# Reading a minibinder's interface with a DUF2000 domain-containing protein

The starting design is a 93-residue minibinder that rests its third and fourth helices against its target, a DUF2000 domain-containing protein. All structures and binding effects here are computed predictions, not experimental measurements.

Target sequence: MSLQAEAQPSVDTEAARKPERCVIVVDAALAPGKASNAAAVVAFTLGQRHSHLVGAPLRESDGTAHPGLIPIGIPVLKATAQQLSELRQKSLAHCDVVDFPVQGQATTDYDAFLDAVNALSGPSLQYLAIGLVGPRNRIGKLVGGFALFA

Starting binder: SEEEEARNRRVARAFYDFMAERRSSGEASGGSPEEKEAMKGQLKQLVSGATDAQLDLMYFAVLNEPLSPDIQQILYEALDEVDAEVLAREEAQ

Computed backbone of the complex, before any changes:
């Protein structure tokens, strides 16, 4: 067996899983409401793609269940637009990346959003937010040094 | 091991006490740049032996407890630096 190949699911408990990080980086210039929206949109897609990050249901004393939440913290960091573009590019080889292009806050419906993005290509795209999920060591190297959005 | 468990408990207690002091201080900011660096250094030293699981819990606490924004930022940076140091040691093995 190699160290990498068997990446066997070691046990079924969350405590036995390899440490993962979920981090969101938003444009530092965004007003808080827009930053919150961008982070929520990115987190929604990341949650769909990484449903295993959602924890066990919360239970009241009488047993009433509430849907589980992500038990690891999600830092929301800030960066310049240039840093977001560079982060996206660097991250694609190392972890799962969800991006929120600027057109997502400039258009009024999803078809318009699709059309606006389709009119552009790589160097012309700018991002309001980048969400990352991956191994702790890879995420840490990618986002080390960014400050919390606050 | 019993030694490892004792060490882990000391790390957890040190972090708990550190966080309790920062919550109750009510500071509007983390102070001067020098005070911020001292706070980072103090936390890093207290938790330098943290396990991966402990670091996850500490991140959760820093991100979710009612800290002033400046204190939260300083503590996040400290944990991030410890995390990087732990990862570097693992890679150097």
């Amino acid at each position: 067996m190699s160290l990498q190949a068997e990446a066997q699911p070691s046990v079924d408990t969350e405590a036995a899983r390899k440490p993962e990080r979920c981090v969101i980086v938003v444009d530092a210039a965004l007003a808080p409401g827009k930053a919150s929206n961008a982070a929520a949109v990115v987190a929604f897609t990341l949650g769909q793609r990484h449903s295993h990050l959602v924890g066990a249901p919360l239970r009241e004393s009488d047993g009433t269940a509430h849907p589980g939440l992500i038990p690891i913290g999600i830092p929301v960091l800030k960066a310049t637009a240039q840093q977001l573009s560079e982060l996206r590019q660097k991250s694609l080889a190392h972890c799962d990346v969800v991006d929120f292009p600027v057109q997502g806050q400039a258009t009024t419906d999803y078809d318009a959003f699709l059309d606006a993005v389709n009119a552009l290509s790589g160097p012309s795209l700018q991002y309001l937010a980048i969400g990352l999920v991956g191994p702790r060591n890879r995420i840490g190297k990618l986002v080390g040094g960014f400050a919390l959005f606050a | 091991s019993e030694e490892e468990e004792a060490r882990n408990r000391r790390v957890a207690r040190a972090f708990y006490d550190f966080m309790a002091e920062r919550r109750s201080s009510g500071e509007a900011s983390g102070g001067s740049p020098e005070e911020k660096e001292a706070m980072k250094g103090q936390l890093k030293q207290l938790v330098s032996g943290a396990t991966d699981a402990q670091l996850d819990l500490m991140y959760f606490a820093v991100l979710n407890e009612p800290l002033s924004p400046d204190i939260q930022q300083i503590l996040y940076e400290a944990l991030d630096e410890v995390d990087a140091e732990v990862l570097a040691r693992e890679e150097a093995q």

On binder helix 3, Asp52 and Asp56 form salt bridges with target Arg136 and Arg21 respectively, while Phe60 and Leu63 lie along the target loop from Pro71 to Pro75. On helix 4, Gln72, Gln73 and Tyr76 gather around target Leu148, Asp83 pairs with target Arg21 and Arg136, and Glu91 pairs with target Lys141.

Each variant is built from and compared with the template, the best design so far, initially the starting binder. Residues belong to the binder unless marked as the target's.

## Asp56→Glu, Phe60→Met, Tyr76→Leu, Asp83→Ile

Do these swaps tend to improve or spoil binding?

Result: They are predicted to spoil it badly. Ile83 cannot keep the salt bridges to target Arg21 and Arg136, and Leu76 offers target Pro75, Leu77 and Leu148 less surface than tyrosine. Either could matter, but the variant cannot be placed reliably.

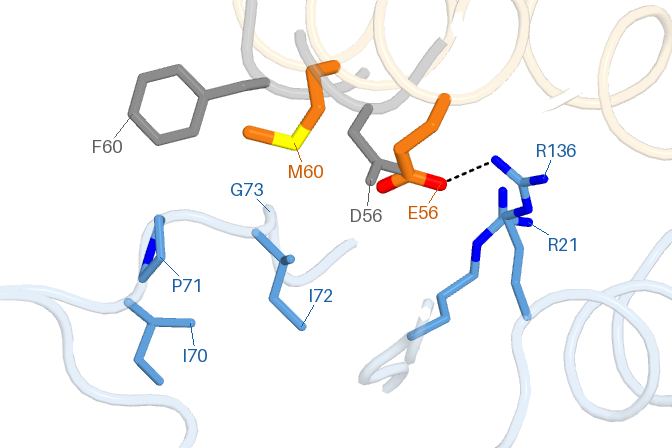
Phe60→Met and Asp56→Glu near target Arg21, Pro71 and Ile72, with old side chains gray, new ones orange and target residues blue. Each close-up shows one of several predicted models, with close polar atoms joined by dashes; some don't hold up in repeat predictions, and the text doesn't count them.

## Asp83→Glu

What does Asp83→Glu do to affinity for the target?

Result: It sharply lowers predicted affinity. The charge survives, so the extra methylene may fit poorly between target Arg21 and Arg136 in this template. No dependable bound structure confirms that.

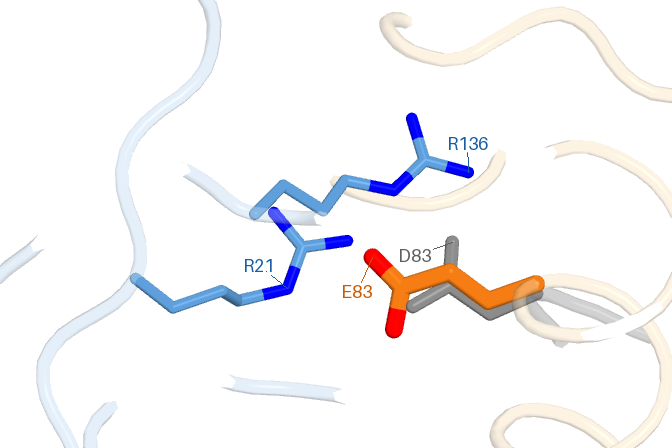
Asp83→Glu, overlaid on the template's pose, beside target Arg21 and Arg136.

## Asp52→Asn, Asp56→Leu, Phe60→Trp

Does this combination help or hurt?

Result: It hurts predicted binding. The acids that helix 3 offers target Arg136 and Arg21 become neutral, and a larger ring replaces the one against target Pro71 and Ile72. Lost charge pairing is a plausible cause, though the new contacts are uncertain.

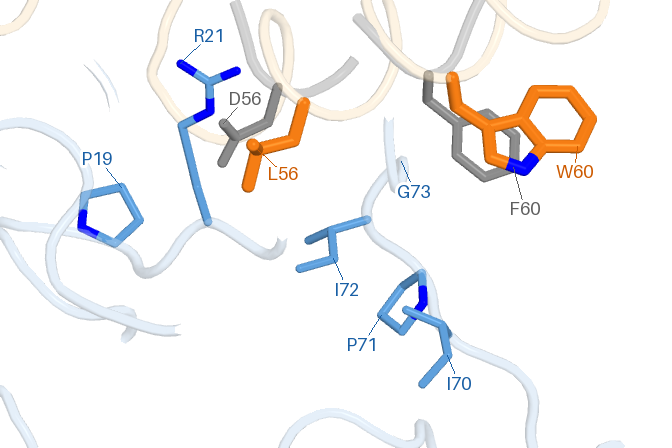
Phe60→Trp and Asp56→Leu near target Arg21, Pro71 and Ile72.

## Glu21→Ser, Ala78→Val, Asp83→Glu

Is binding preserved in this variant?

Result: No, it is predicted to be greatly reduced. No clear docking emerges. Glu21 and Ala78 have no lasting target contact in the template, and Asp83→Glu, already costly alone, could account for the drop.

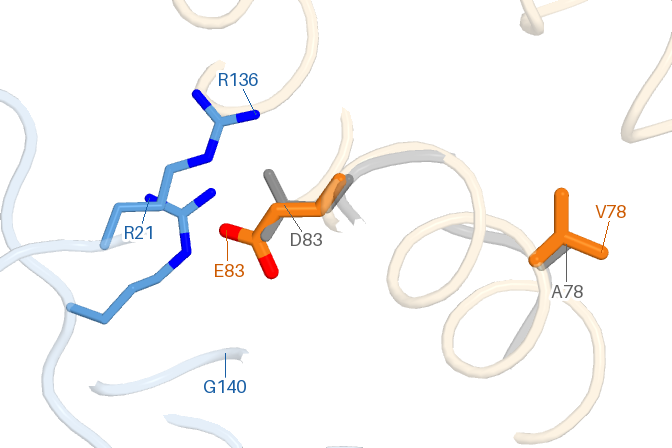
Asp83→Glu and Ala78→Val, overlaid on the template's pose, with target Arg21, Arg136 and Gly140.

## Asp52→Gln, Tyr59→Asp, Val86→Gln

Are these swaps likely to make the binder stickier?

Result: No, it is expected to be less sticky. Gln52 lacks the charge that pairs with target Arg136, and Asp59 lacks the ring that leans on target Arg21. Val86 only grazes the target, making it a weaker suspect, but the variant's placement is unresolved.

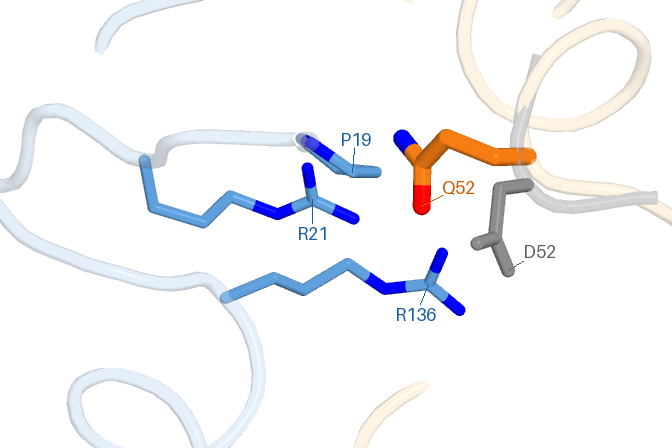
Asp52→Gln, overlaid on the template's pose, near target Pro19, Arg21 and Arg136.

## Asp52→Trp, Tyr59→Trp, Gln73→Ile, Glu91→Asp

Does this set tend to improve or spoil binding?

Result: It severely spoils modelled binding. The geometry is uncertain, but Trp52 cannot form a salt bridge with target Arg136, and the Ile73 side chain cannot hydrogen-bond to the backbone of target Leu148. The shorter Asp91 may also fall short of target Lys141.

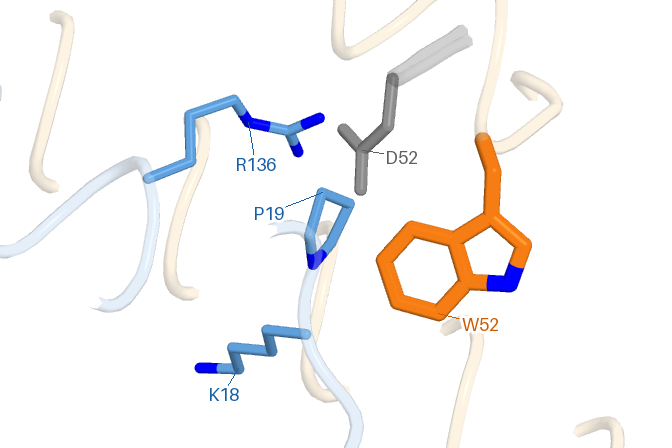
Asp52→Trp beside target Lys18, Pro19 and Arg136.

## Gln73→Arg

What does Gln73→Arg do to affinity?

Result: It lowers computed affinity. Gln73 lies against target Ala147 and Leu148 and hydrogen-bonds to the latter's backbone. Arginine, longer and charged, probably matches that site less well, although its position cannot be trusted.

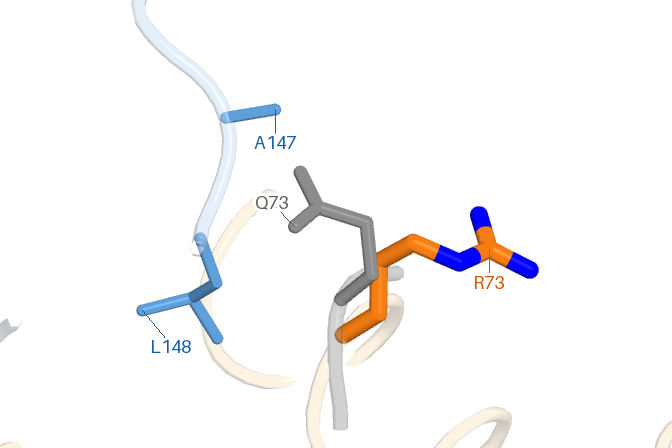
Gln73→Arg beside target Ala147 and Leu148.

## Leu55→Ile, Gln72→Tyr, Gln73→Tyr

Do these swaps help or hurt?

Result: They are predicted to hurt a great deal. Leu55 only brushes target Arg136, whereas both glutamines touch target Leu148. Bulky rings may crowd that residue and disrupt the backbone hydrogen bond, but there is no convincing complex to check.

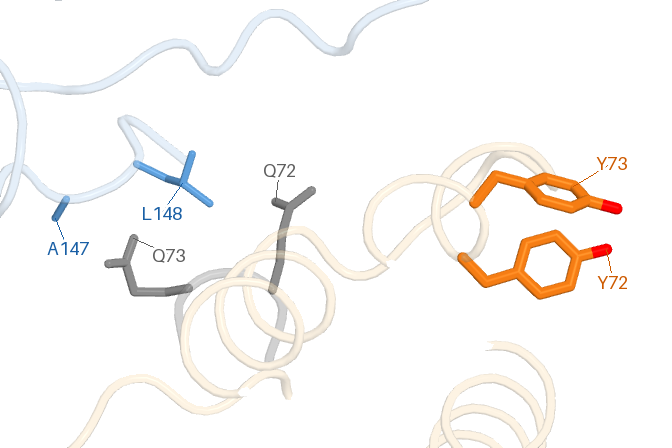
Gln73→Tyr and Gln72→Tyr, overlaid on the template's pose, by target Ala147 and Leu148.

## Tyr59→Arg, Tyr76→Ser, Asp80→His, Asp83→His

Does binding survive these swaps?

Result: No, predicted binding falls steeply. Serine removes the ring covering target Pro75, Leu77 and Leu148. Gaining Arg59 while losing Asp83 could also repel target Arg21. With no settled binding mode, both explanations remain inferences.

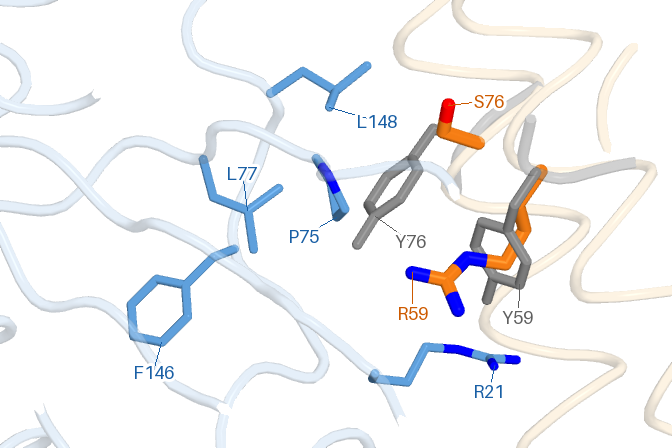
Tyr59→Arg and Tyr76→Ser, overlaid on the template's pose, with target Arg21, Pro75, Leu77 and Leu148.

## Leu63→Phe, Gln73→Glu, Leu87→Glu

Is this variant likely to be stickier?

Result: No, it is expected to be far less sticky. Phenylalanine may be too large where Leu63 meets target Gly73 and Pro75, and Glu73 loses the amide facing target Leu148. What Glu87 does near target Arg136 is unclear, as the binder finds no reliable position.

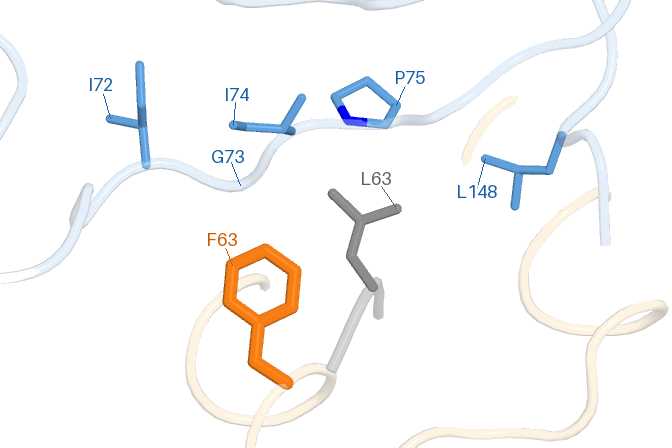
Leu63→Phe, overlaid on the template's pose, near target Gly73, Pro75 and Leu148.

## Tyr59→Trp, Gln73→His, Leu87→Arg

Do these swaps tend to improve binding or spoil it?

Result: They are predicted to spoil it badly. Arg87 puts positive charge where leucine touches target Arg136 and Asn137, and His73 may miss glutamine's hydrogen bond. The modelled arrangement is too doubtful to test either idea.

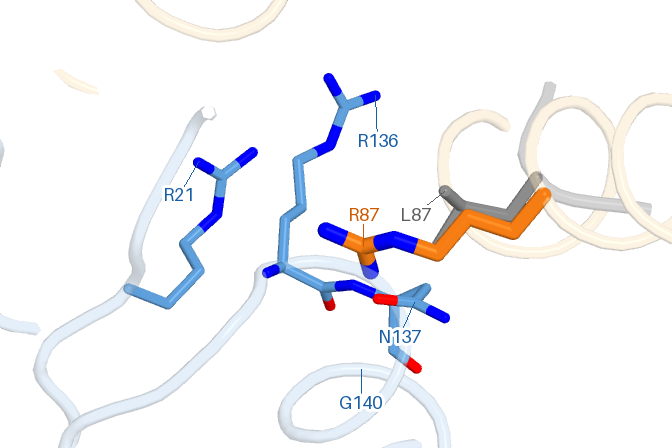
Leu87→Arg, overlaid on the template's pose, near target Arg136, Asn137 and Gly140.

## Gln42→Arg, Asp80→Met, Asp83→Glu, Leu87→Asp

What does this combination do to affinity?

Result: It greatly raises predicted affinity, and the variant becomes the template. The binder shifts on the target. Asp87 forms a salt bridge with target Arg136, which leucine cannot do, while Glu83 pairs with target Arg21 and still rests against target Arg136. Met80 settles on target Gly140, whereas Asp80 only skims target Gly144 and Gly145. Position 42 makes no stable contact either way.

Elsewhere, Tyr59 reaches target Pro75, Glu91 hydrogen-bonds to target Asn137, and Phe60 leaves target Ile72. Glu83, unfavorable alone, may be accommodated because Asp87 takes over the pairing with target Arg136, but no single swap can be credited.

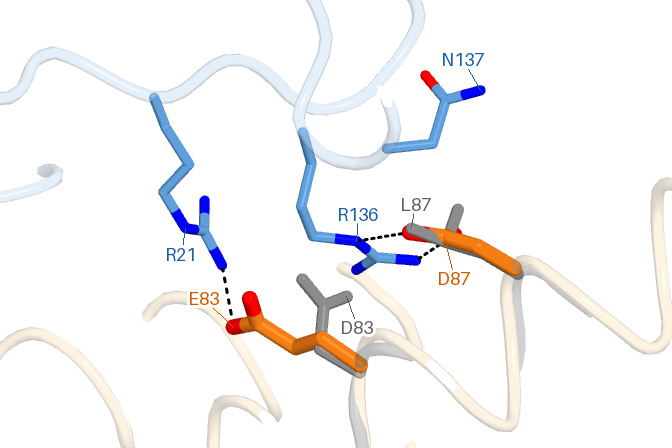
Asp83→Glu and Leu87→Asp with target Arg21, Arg136 and Asn137, the old binder overlaid on the new pose.

## Tyr59→Leu

Does Tyr59→Leu help or hurt?

Result: It helps predicted binding and joins the template. Tyrosine touches target Arg21 and Pro75, while leucine keeps only the proline. A compact hydrophobic side chain may suit that nonpolar ring better. However, Asp56 loses its salt bridge to target Arg21 and Phe60 loosens from target Pro71, so the contacts do not readily explain the gain.

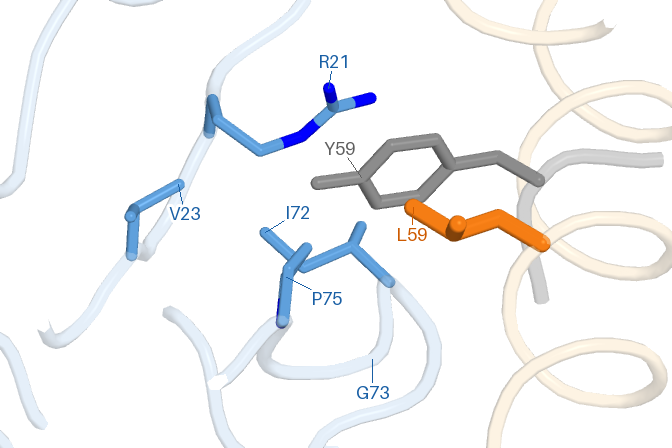
Tyr59→Leu among target Arg21, Val23 and Pro75.

## Leu57→Lys

Is binding preserved in the Leu57→Lys variant?

Result: Yes, it is predicted to be essentially preserved. Neither side chain engages the target steadily from this helix 3 position, which probably explains the tolerance. The template keeps Leu57.

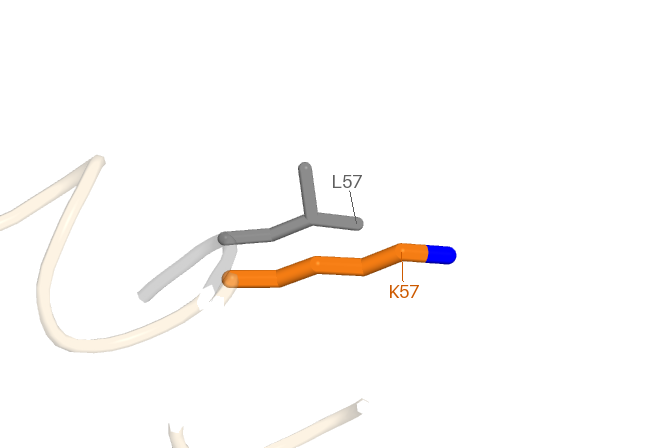
Leu57→Lys, with no target residue near enough to draw.

## Leu57→Lys, Phe60→Val, Val86→Lys

Are these swaps likely to make the binder stickier?

Result: Yes, it is expected to be stickier, and all three enter the template. Before and after, position 60 only skims the target loop around Pro71, and position 86 only grazes target Arg136. Met80 gains contact with target Arg21, while Leu63 loses target Gly73. Since Lys57 alone changes little, Val60 or Lys86 probably contributes, though the contacts offer no clear reason.

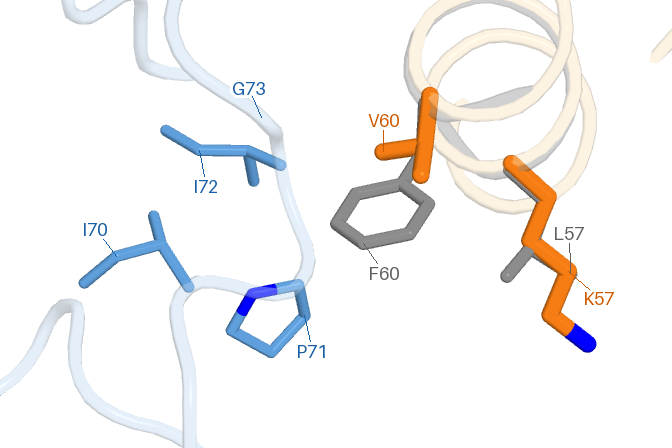
Phe60→Val and Leu57→Lys, with target Ile70 through Gly73.

## Asp52→Glu, Gln73→Met, Glu83→Trp, Asp87→Gln

Does this set tend to improve or spoil binding?

Result: It severely spoils computed binding, so the template stands. Positions 52 and 87 lose their salt bridges to target Arg136, and position 83 loses its bridge to target Arg21. Met73 touches target Leu148 without the backbone hydrogen bond, and Glu91 loses its bond to target Asn137. Asp56 now pairs with both target arginines, apparently too little compensation.

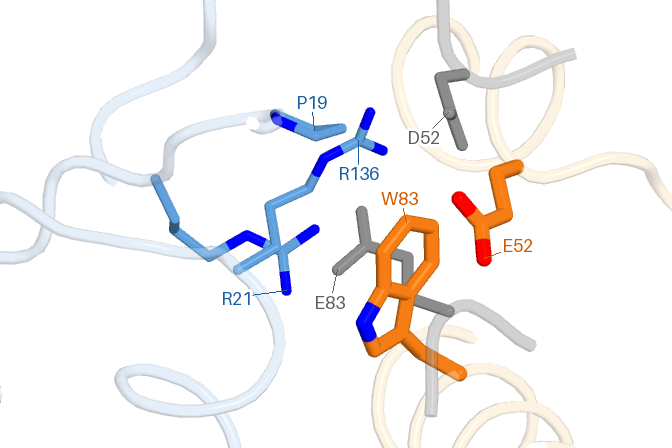
Glu83→Trp and Asp52→Glu near target Pro19, Arg21 and Arg136.

## Asp52→Leu

What does Asp52→Leu do to affinity?

Result: It sharply lowers predicted affinity and is not kept. Leucine touches target Arg136 but gives up the salt bridge and the contact with target Pro19. Asp56 regains its bridge to target Arg21 without rescuing the variant, suggesting that the location of an acid matters.

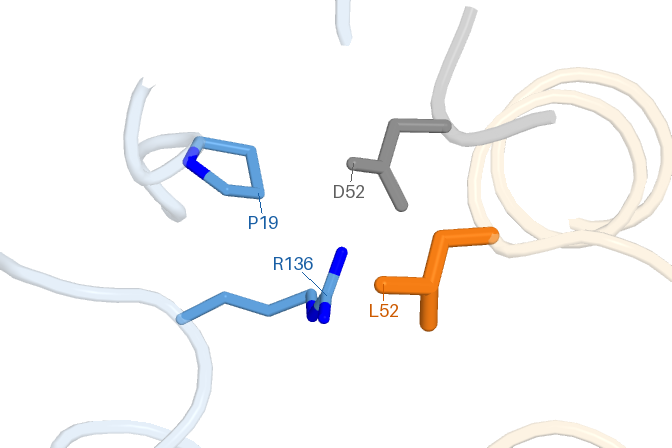
Asp52→Leu beside target Pro19 and Arg136.

## The final design

The best design carries Gln42→Arg, Leu57→Lys, Tyr59→Leu, Phe60→Val, Asp80→Met, Asp83→Glu, Val86→Lys and Leu87→Asp. It is predicted to bind far better than the starting binder, and its interface is modelled with confidence.

Final binder: SEEEEARNRRVARAFYDFMAERRSSGEASGGSPEEKEAMKGRLKQLVSGATDAQLDKMLVAVLNEPLSPDIQQILYEALMEVEAEKDAREEAQ

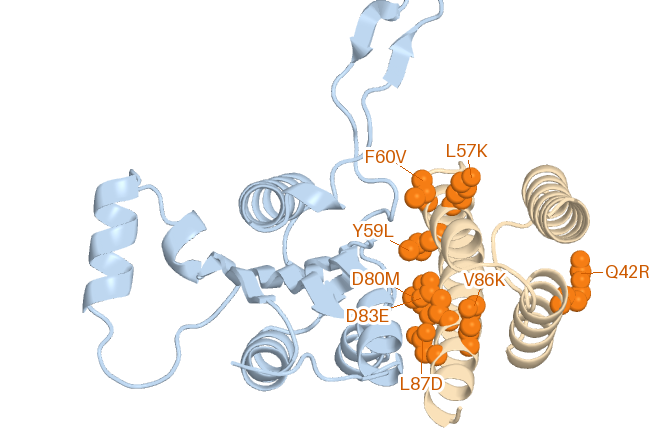
The final complex, with the target pale blue, the binder pale orange and side chains that differ from the start as orange spheres.

## What this target wants from a binder

The predictions favor well-placed acids around the target's arginines: Asp52 and Asp87 for target Arg136, and Glu83 for target Arg21. Asp52 has the clearest support, since every variant replacing it fares worse, including a single swap. Glu83 is favored only in the company of Arg42, Met80 and Asp87.

They also favor nonpolar surfaces alongside these charges: Leu59 and Leu63 on target Pro75, Tyr76 across target Pro75, Leu77 and Leu148, and Met80 against target Arg21. Polar side chains complete the interface, with Gln72 touching target Leu148, Gln73 hydrogen-bonding to its backbone, and Glu91 to target Asn137. Position 57 tolerates lysine, and position 60 need not be aromatic.

The predictions argue against neutralizing Asp52 or replacing Gln73. Less directly, because the evidence comes from combined swaps, they discourage shrinking Tyr76, removing the acid at position 83, and placing arginine at position 59 or 87, beside the target's own positive charges.